Side-chain edits to a minibinder against a chalcone isomerase domain-containing protein

The starting design is a 92-residue minibinder that rests two helices against a chalcone isomerase domain-containing protein from a flowering plant. All structures and binding changes described here are computed, not measured.

Target: MASSVEGKGNEGANIEPKTGVSFPIKLGVDGHGTPLDLNGVGLRKKSIMGFGLKIYSFGIYADNNKLREQVRSKFGEGVNEVTKEIFELVIDSDAPMMVRLVMVFGGLTMSLVRKSLDEGIGASIKKLTGQKHEELLNKLMGEVQGGLKLPTGSIIEISRLPGFVLQTKVKGEVVGKTESELLCRAYFNMYLGEDPFDQDAKESFGKFLISSF

Starting design: GLEAMEAAYEAELAFVEIVIPGWKKGLKQLKKDHKAVKKKVKAAGGEDRKELLKEREAIEDQMILVSNGIEWLKARRELLKLKIAEVRARMQ

On the first helix, binder Phe15, Ile18, Val19, Trp23 and Leu30 cover target Ile48, Met49, Phe51, Leu53 and Phe105. On the second, Leu65, Asn68 and Trp72 lie along the target loop carrying Phe105, Gly106 and Gly107, while Glu57 and Asp61 reach Lys115 on a target helix. Each candidate is made from the current lead, initially this design, and compared with it. All edits are to the binder.

1. G26L/E57Y/L65H alters Gly26, which grazes target Met49, Glu57, which pairs with target Lys115, and Leu65, which sits against target Ile48, Phe105 and Leu112. The predicted effect on binding is strongly destabilizing. No reliable pose emerges, and the edits are dropped. A lost salt bridge and a polar ring in a hydrophobic site are both plausible causes.

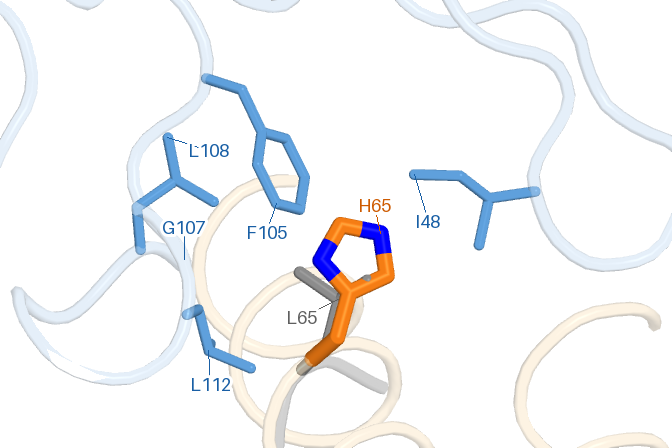
L65H laid onto the earlier pose near target Ile48, Phe105 and Leu112, with the old side chain gray, the new one orange and target residues blue. Only one of the repeated predictions is pictured each time, with dashes for its possible hydrogen bonds; some don't hold up in repeat predictions, and the text doesn't count them.

2. F15Y/L30M/G69A changes Phe15, which covers target Phe51 and Leu53, Leu30, against target Met49, and Gly69, just touching target Phe105 and Gly107. Predicted affinity falls sharply. The candidate cannot be placed with confidence and is set aside. Even an added hydroxyl or methyl may crowd a close fit, though no single edit can be blamed.

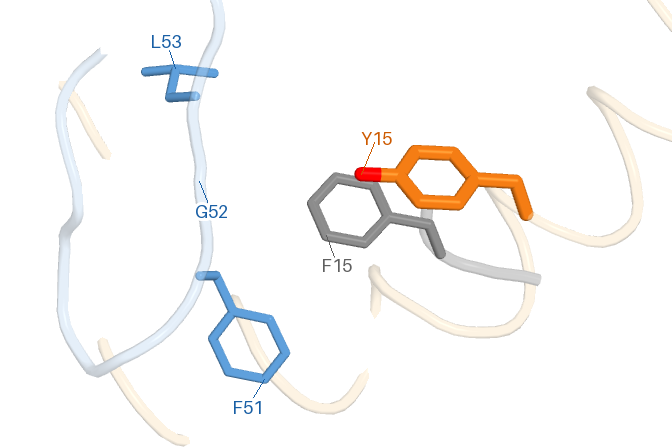
F15Y beside target Phe51, Gly52 and Leu53.

3. L65I/W72F/L73F replaces Leu65, against target Ile48, Phe105 and Leu112, Trp72, which lies on target Phe105 and Gly106 and hydrogen-bonds to Thr152, and Leu73, which has no steady contact. The prediction is a gain in affinity, and this becomes the current lead. Ile65 adds target Leu108, Phe72 keeps the packing without the hydrogen bond, and Phe73 reaches target Leu53 and Phe105. Binder Trp23 gains target Met49 but loses its hydrogen bond to the Ile48 backbone. Wider hydrophobic coverage appears to outweigh the lost bonds.

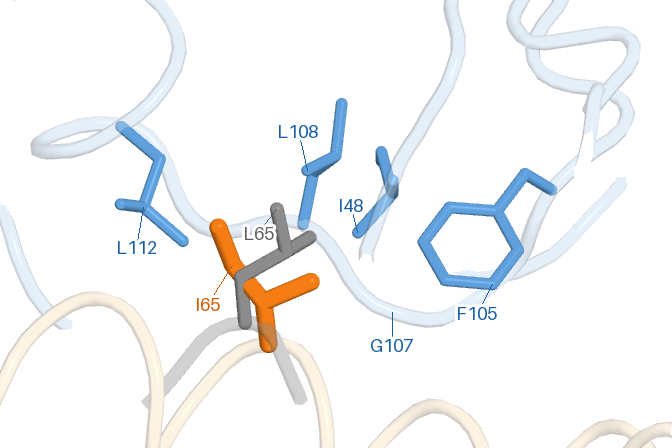
L65I among target Ile48, Phe105, Leu108 and Leu112.

4. M5E/W23F/L82A changes Trp23, which spans target Ile48, Met49, Phe51, Leu53 and Phe105, along with Met5 and Leu82, neither in steady contact. Computationally, the candidate binds more favorably, and all three edits carry forward. Phe23 retains target Ile48, Met49 and Phe51, and the other two positions remain off the interface. The smaller ring may seat more easily, but the contacts alone do not explain the gain.

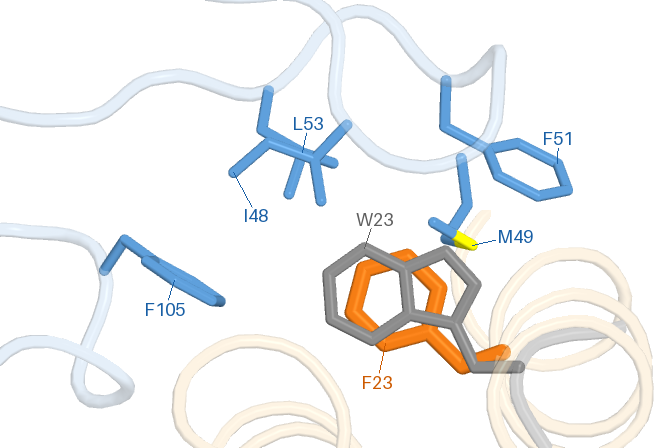
W23F with target Ile48, Met49, Phe51, Leu53 and Phe105.

5. I18V/E57I/I64V edits Ile18, on target Phe51, Glu57, paired with target Lys115, and Ile64, which brushes target Gly107, Thr109 and Leu112. Judged against the current lead, it confers greatly diminished predicted binding. It has no dependable pose and is discarded. As in candidate 1, the acid at position 57 is gone, which hints that its salt bridge matters.

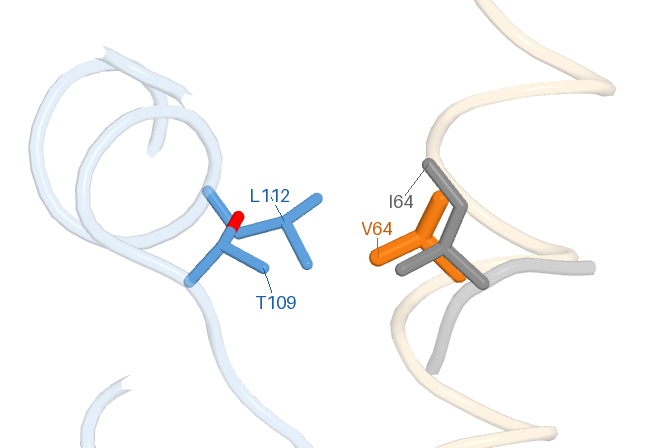
I64V laid onto the earlier pose beside target Thr109 and Leu112.

6. V19T/F23N/F72M substitutes Val19, on target Phe51, Phe23, on target Ile48, Met49 and Phe51, and Phe72, on target Phe105 and Gly106. The computed verdict is severely destabilizing for binding. The placement is uncertain, and the lead stands. Threonine and asparagine would bring polar groups against a hydrophobic strand, probably shedding water without finding hydrogen-bond partners.

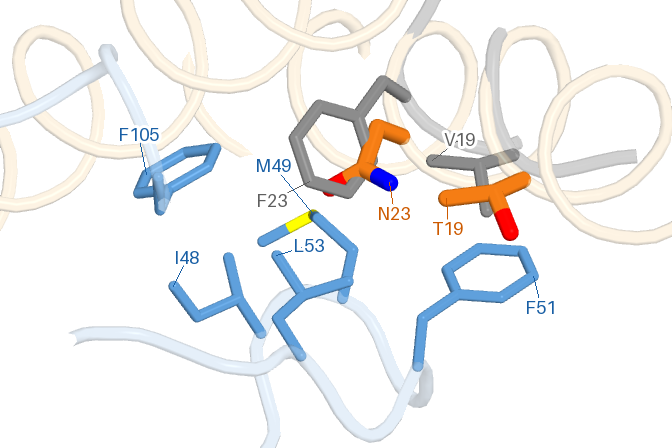
F23N and V19T laid onto the earlier pose near target Ile48, Met49 and Phe51.

7. F23I/D61V changes Phe23, over target Ile48, Met49 and Phe51, and Asp61, which touches target Leu112 and forms a salt bridge with Lys115. Modelled affinity drops steeply. No credible pose is found, and neither edit is kept. Both new residues are hydrophobic, but isoleucine lacks the flat ring and valine the charge, and either loss could be responsible.

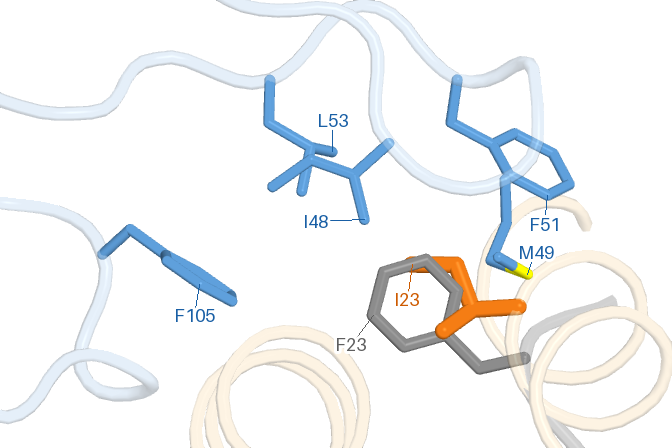
F23I laid onto the earlier pose near target Ile48, Met49 and Phe51.

8. G22A/F73L alters Gly22, which skims target Phe51, and Phe73, which rests on target Leu53 and Phe105. A large loss in affinity is expected. The candidate has no trustworthy pose and is dropped. Leucine made no steady contact at position 73 in the starting design, so the reversal may uncover that patch, while alanine may crowd target Phe51.

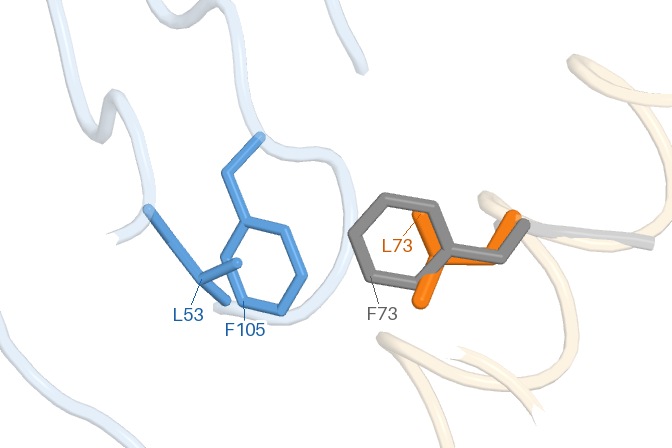
F73L laid onto the earlier pose beside target Leu53 and Phe105.

9. D61L/I65R replaces Asp61, against target Leu112 and Lys115, and Ile65, nestled among target Ile48, Phe105, Leu108 and Leu112. The candidate is computed to bind far less favorably than the current lead. Its position is unresolved, and the lead is unchanged. It removes an acid beside a target lysine and pushes a positive charge into a hydrophobic site, both likely to be costly.

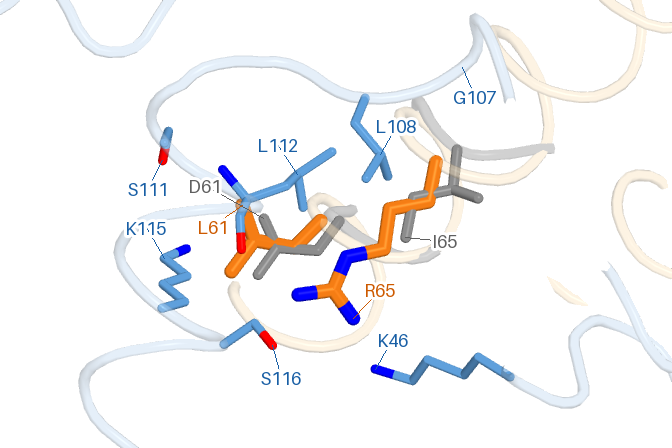
I65R and D61L laid onto the earlier pose near target Leu108, Leu112 and Lys115.

10. A36E/F72M changes Ala36, which has no steady contact, and Phe72, on target Phe105 and Gly106. The pair confers much weaker predicted binding and is not retained. The pose shifts, neither new residue holds a steady contact, and binder Asn68 loses its hydrogen bond to the target Gly107 backbone. A flexible methionine probably braces this loop less well than a ring does.

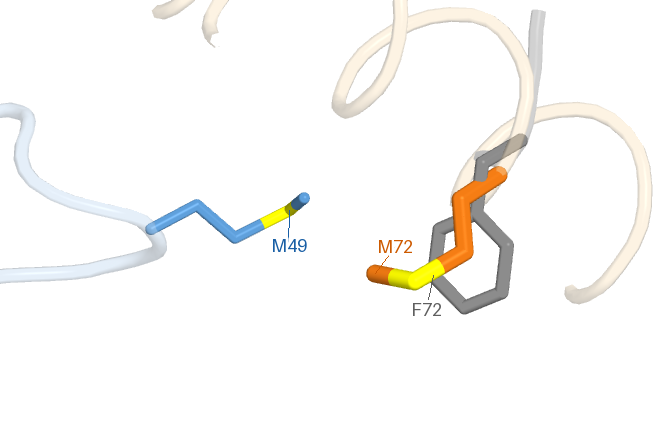
F72M with target Met49, the old binder laid onto the new pose.

11. I64V/I65L/F72Y edits Ile64, lightly touching target Gly107, Thr109 and Leu112, Ile65, among target Ile48, Phe105, Leu108 and Leu112, and Phe72, on target Phe105 and Gly106. The predicted effect is about neutral, so the lead stays. Tyr72 keeps the ring contacts and adds a hydrogen bond to the target Val104 backbone. Val64 only grazes target Leu112, Leu65 gives up Leu108, and binder Asp61 leaves Leu112. The new bond may offset the thinner packing.

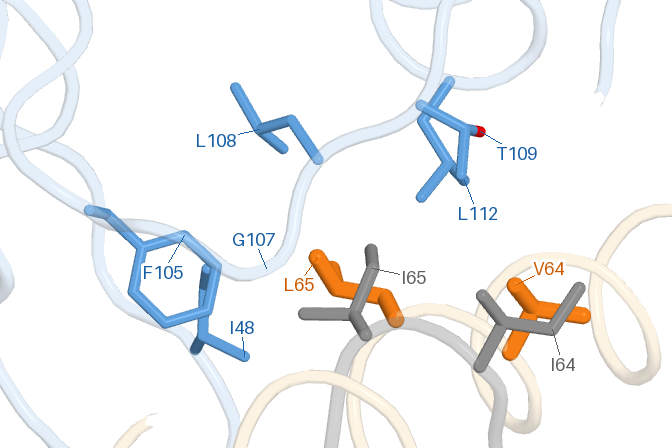
I65L and I64V near target Ile48, Phe105, Leu108 and Leu112.

12. I18A/Q62M changes Ile18, on target Phe51, and Gln62, at the fringe of target Ile48 and Met49. Predicted affinity rises, and this becomes the current lead. Ala18 makes only slight contact with target Phe51, while Met62 settles against target Met49. Trading a polar amide for a hydrophobic chain there plausibly helps, although the two edits are not tested apart.

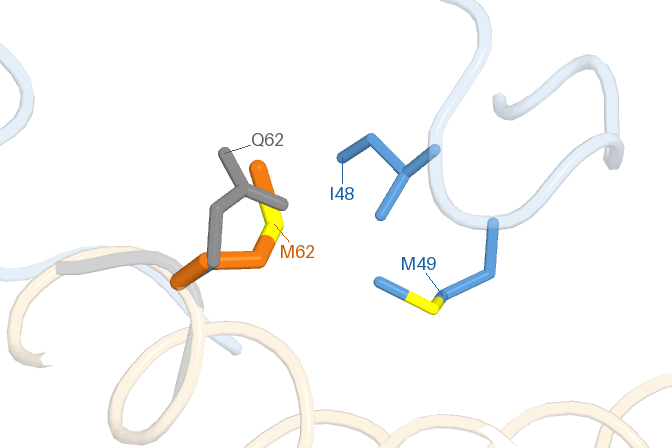
Q62M beside target Ile48 and Met49.

13. V19I/N68V alters Val19, on target Phe51, and Asn68, which lies against target Gly107 and hydrogen-bonds to its backbone. The expected result is a heavy loss in affinity. No convincing pose forms, and both edits are dropped. Valine's side chain cannot make that hydrogen bond, and the larger isoleucine may also crowd target Phe51.

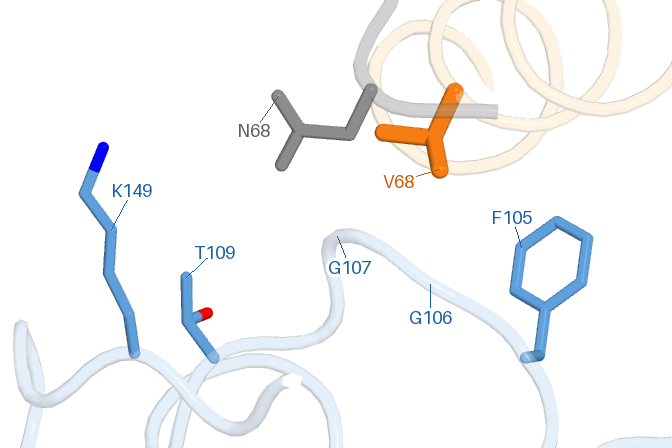
N68V near target Phe105, Gly106, Gly107 and Lys149.

14. F15M/F72E replaces Phe15, on target Phe51 and Leu53, and Phe72, on target Phe105 and Gly106. Computationally, the candidate binds less favorably, and it is set aside. Met15 has no steady contact, and Glu72 touches target Gly106 and Pro151 but not Phe105. Binder Phe23 picks up target Leu53 and Phe105, apparently too little to make up for the lost rings.

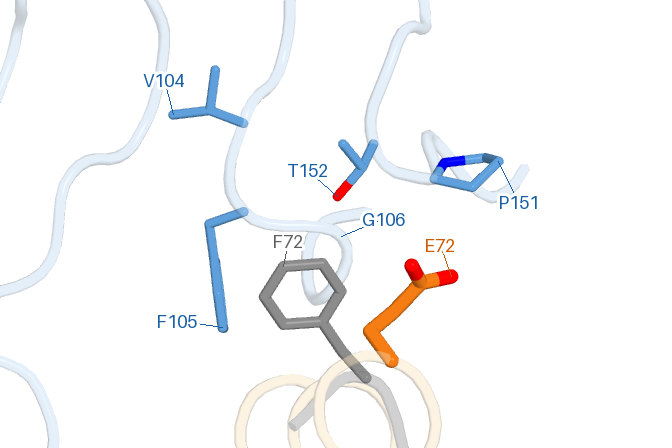
F72E near target Phe105, Gly106 and Pro151.

15. F15K/F23W/I65L changes Phe15, on target Phe51 and Leu53, Phe23, on target Ile48, Met49 and Phe51, and Ile65, among target Ile48, Phe105, Leu108 and Leu112. Predicted binding is far weaker than that of the current lead, which stands. Lys15 scarcely reaches target Phe51, Trp23 trades Phe51 for Phe105, and Leu65 keeps only Ile48 and Leu112. Binder Phe73 moves from target Phe105 to Phe51, and binder Ile64 loses target Leu112. The hydrophobic fit seems to loosen across both helices.

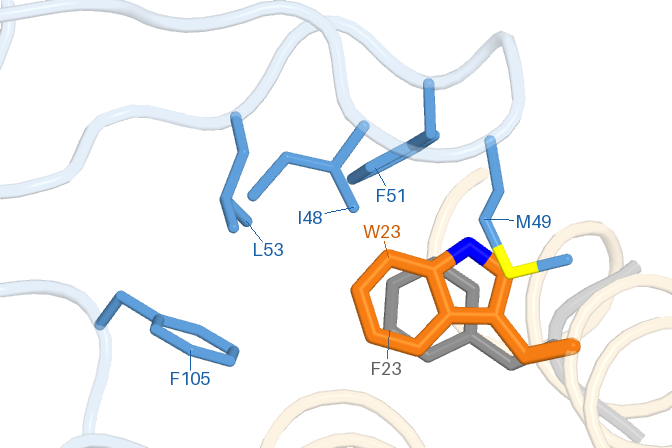
F23W with target Ile48, Met49, Phe51 and Phe105.

16. G22D/L30I/N68D edits Gly22, just touching target Phe51, Leu30, against target Met49, and Asn68, hydrogen-bonded to the target Gly107 backbone. The change is predicted to be strongly destabilizing and is not kept. Asp22 presses on target Phe51, Ile30 only brushes Met49, and Asp68 stays against Gly107 but swaps the hydrogen bond for a salt bridge with target Lys149. Binder Phe23, Ile64 and Ile65 lose target Ile48, Leu112 and Leu108, respectively. The new charge pair apparently cannot repay these losses.

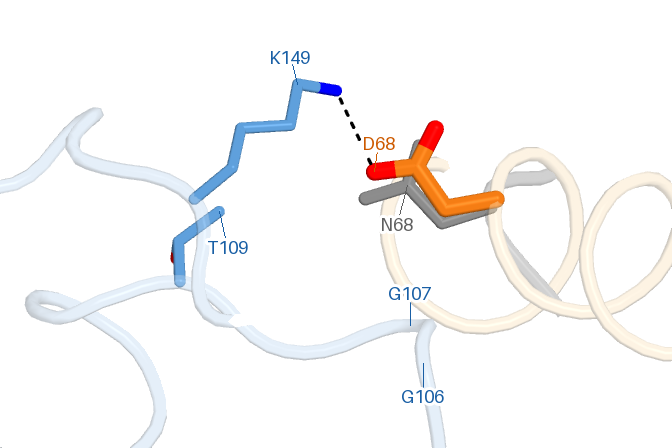
N68D near target Gly107 and Lys149.

17. F23L/N68Q/F73L substitutes Phe23, on target Ile48, Met49 and Phe51, Asn68, bonded to the target Gly107 backbone, and Phe73, on target Leu53 and Phe105. Modelled affinity falls a long way. The candidate finds no firm pose and is dropped. Leucines probably cover less of the patch than the rings, and glutamine may be too long for the backbone bond.

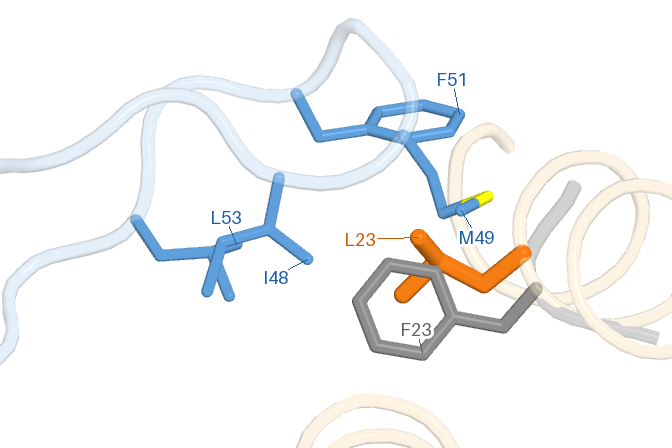
F23L laid onto the earlier pose near target Ile48, Met49, Phe51 and Leu53.

The best design overall is candidate 12, which carries M5E/I18A/W23F/Q62M/L65I/W72F/L73F/L82A. Its interface is modelled with confidence, and its predicted binding is far better than that of the starting design.

Final design: GLEAEEAAYEAELAFVEAVIPGFKKGLKQLKKDHKAVKKKVKAAGGEDRKELLKEREAIEDMMIIVSNGIEFFKARRELLKAKIAEVRARMQ

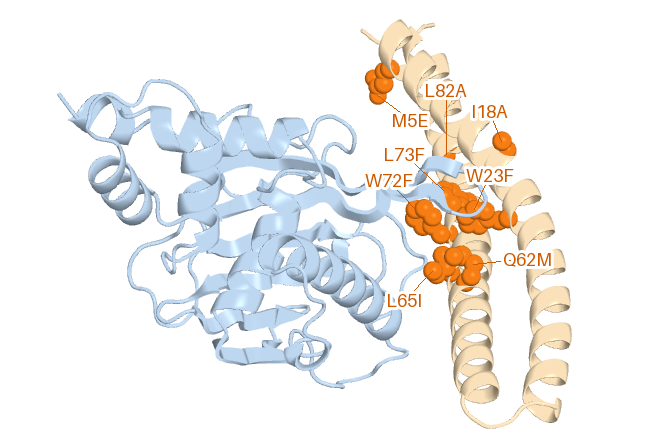
The whole final complex, with the target pale blue, the binder pale orange and side chains that differ from the start as orange spheres.

Because every candidate combines edits, preferences at single positions remain inferences. The predictions favor close hydrophobic coverage of target Ile48, Met49, Phe51, Leu53 and Phe105. Phenylalanines at binder positions 15, 23 and 73 supply much of it, supported by Val19, Leu30, Met62 and Val66, while position 18 can be small. Position 65 suits a branched hydrophobic residue, with isoleucine also reaching target Leu108. Position 72 suits an aromatic ring over target Phe105 and Gly106, either phenylalanine or, apparently, tyrosine.

The favored polar contacts are binder Asn68 to the target Gly107 backbone and binder Glu57 and Asp61 to target Lys115. Every candidate that replaces one of these, or enlarges binder Gly22, Gly26 or Gly69, is predicted to bind far worse. The predictions also argue against charged or strongly polar side chains on the hydrophobic patch, and against exchanging the binder's interface rings for non-aromatic chains.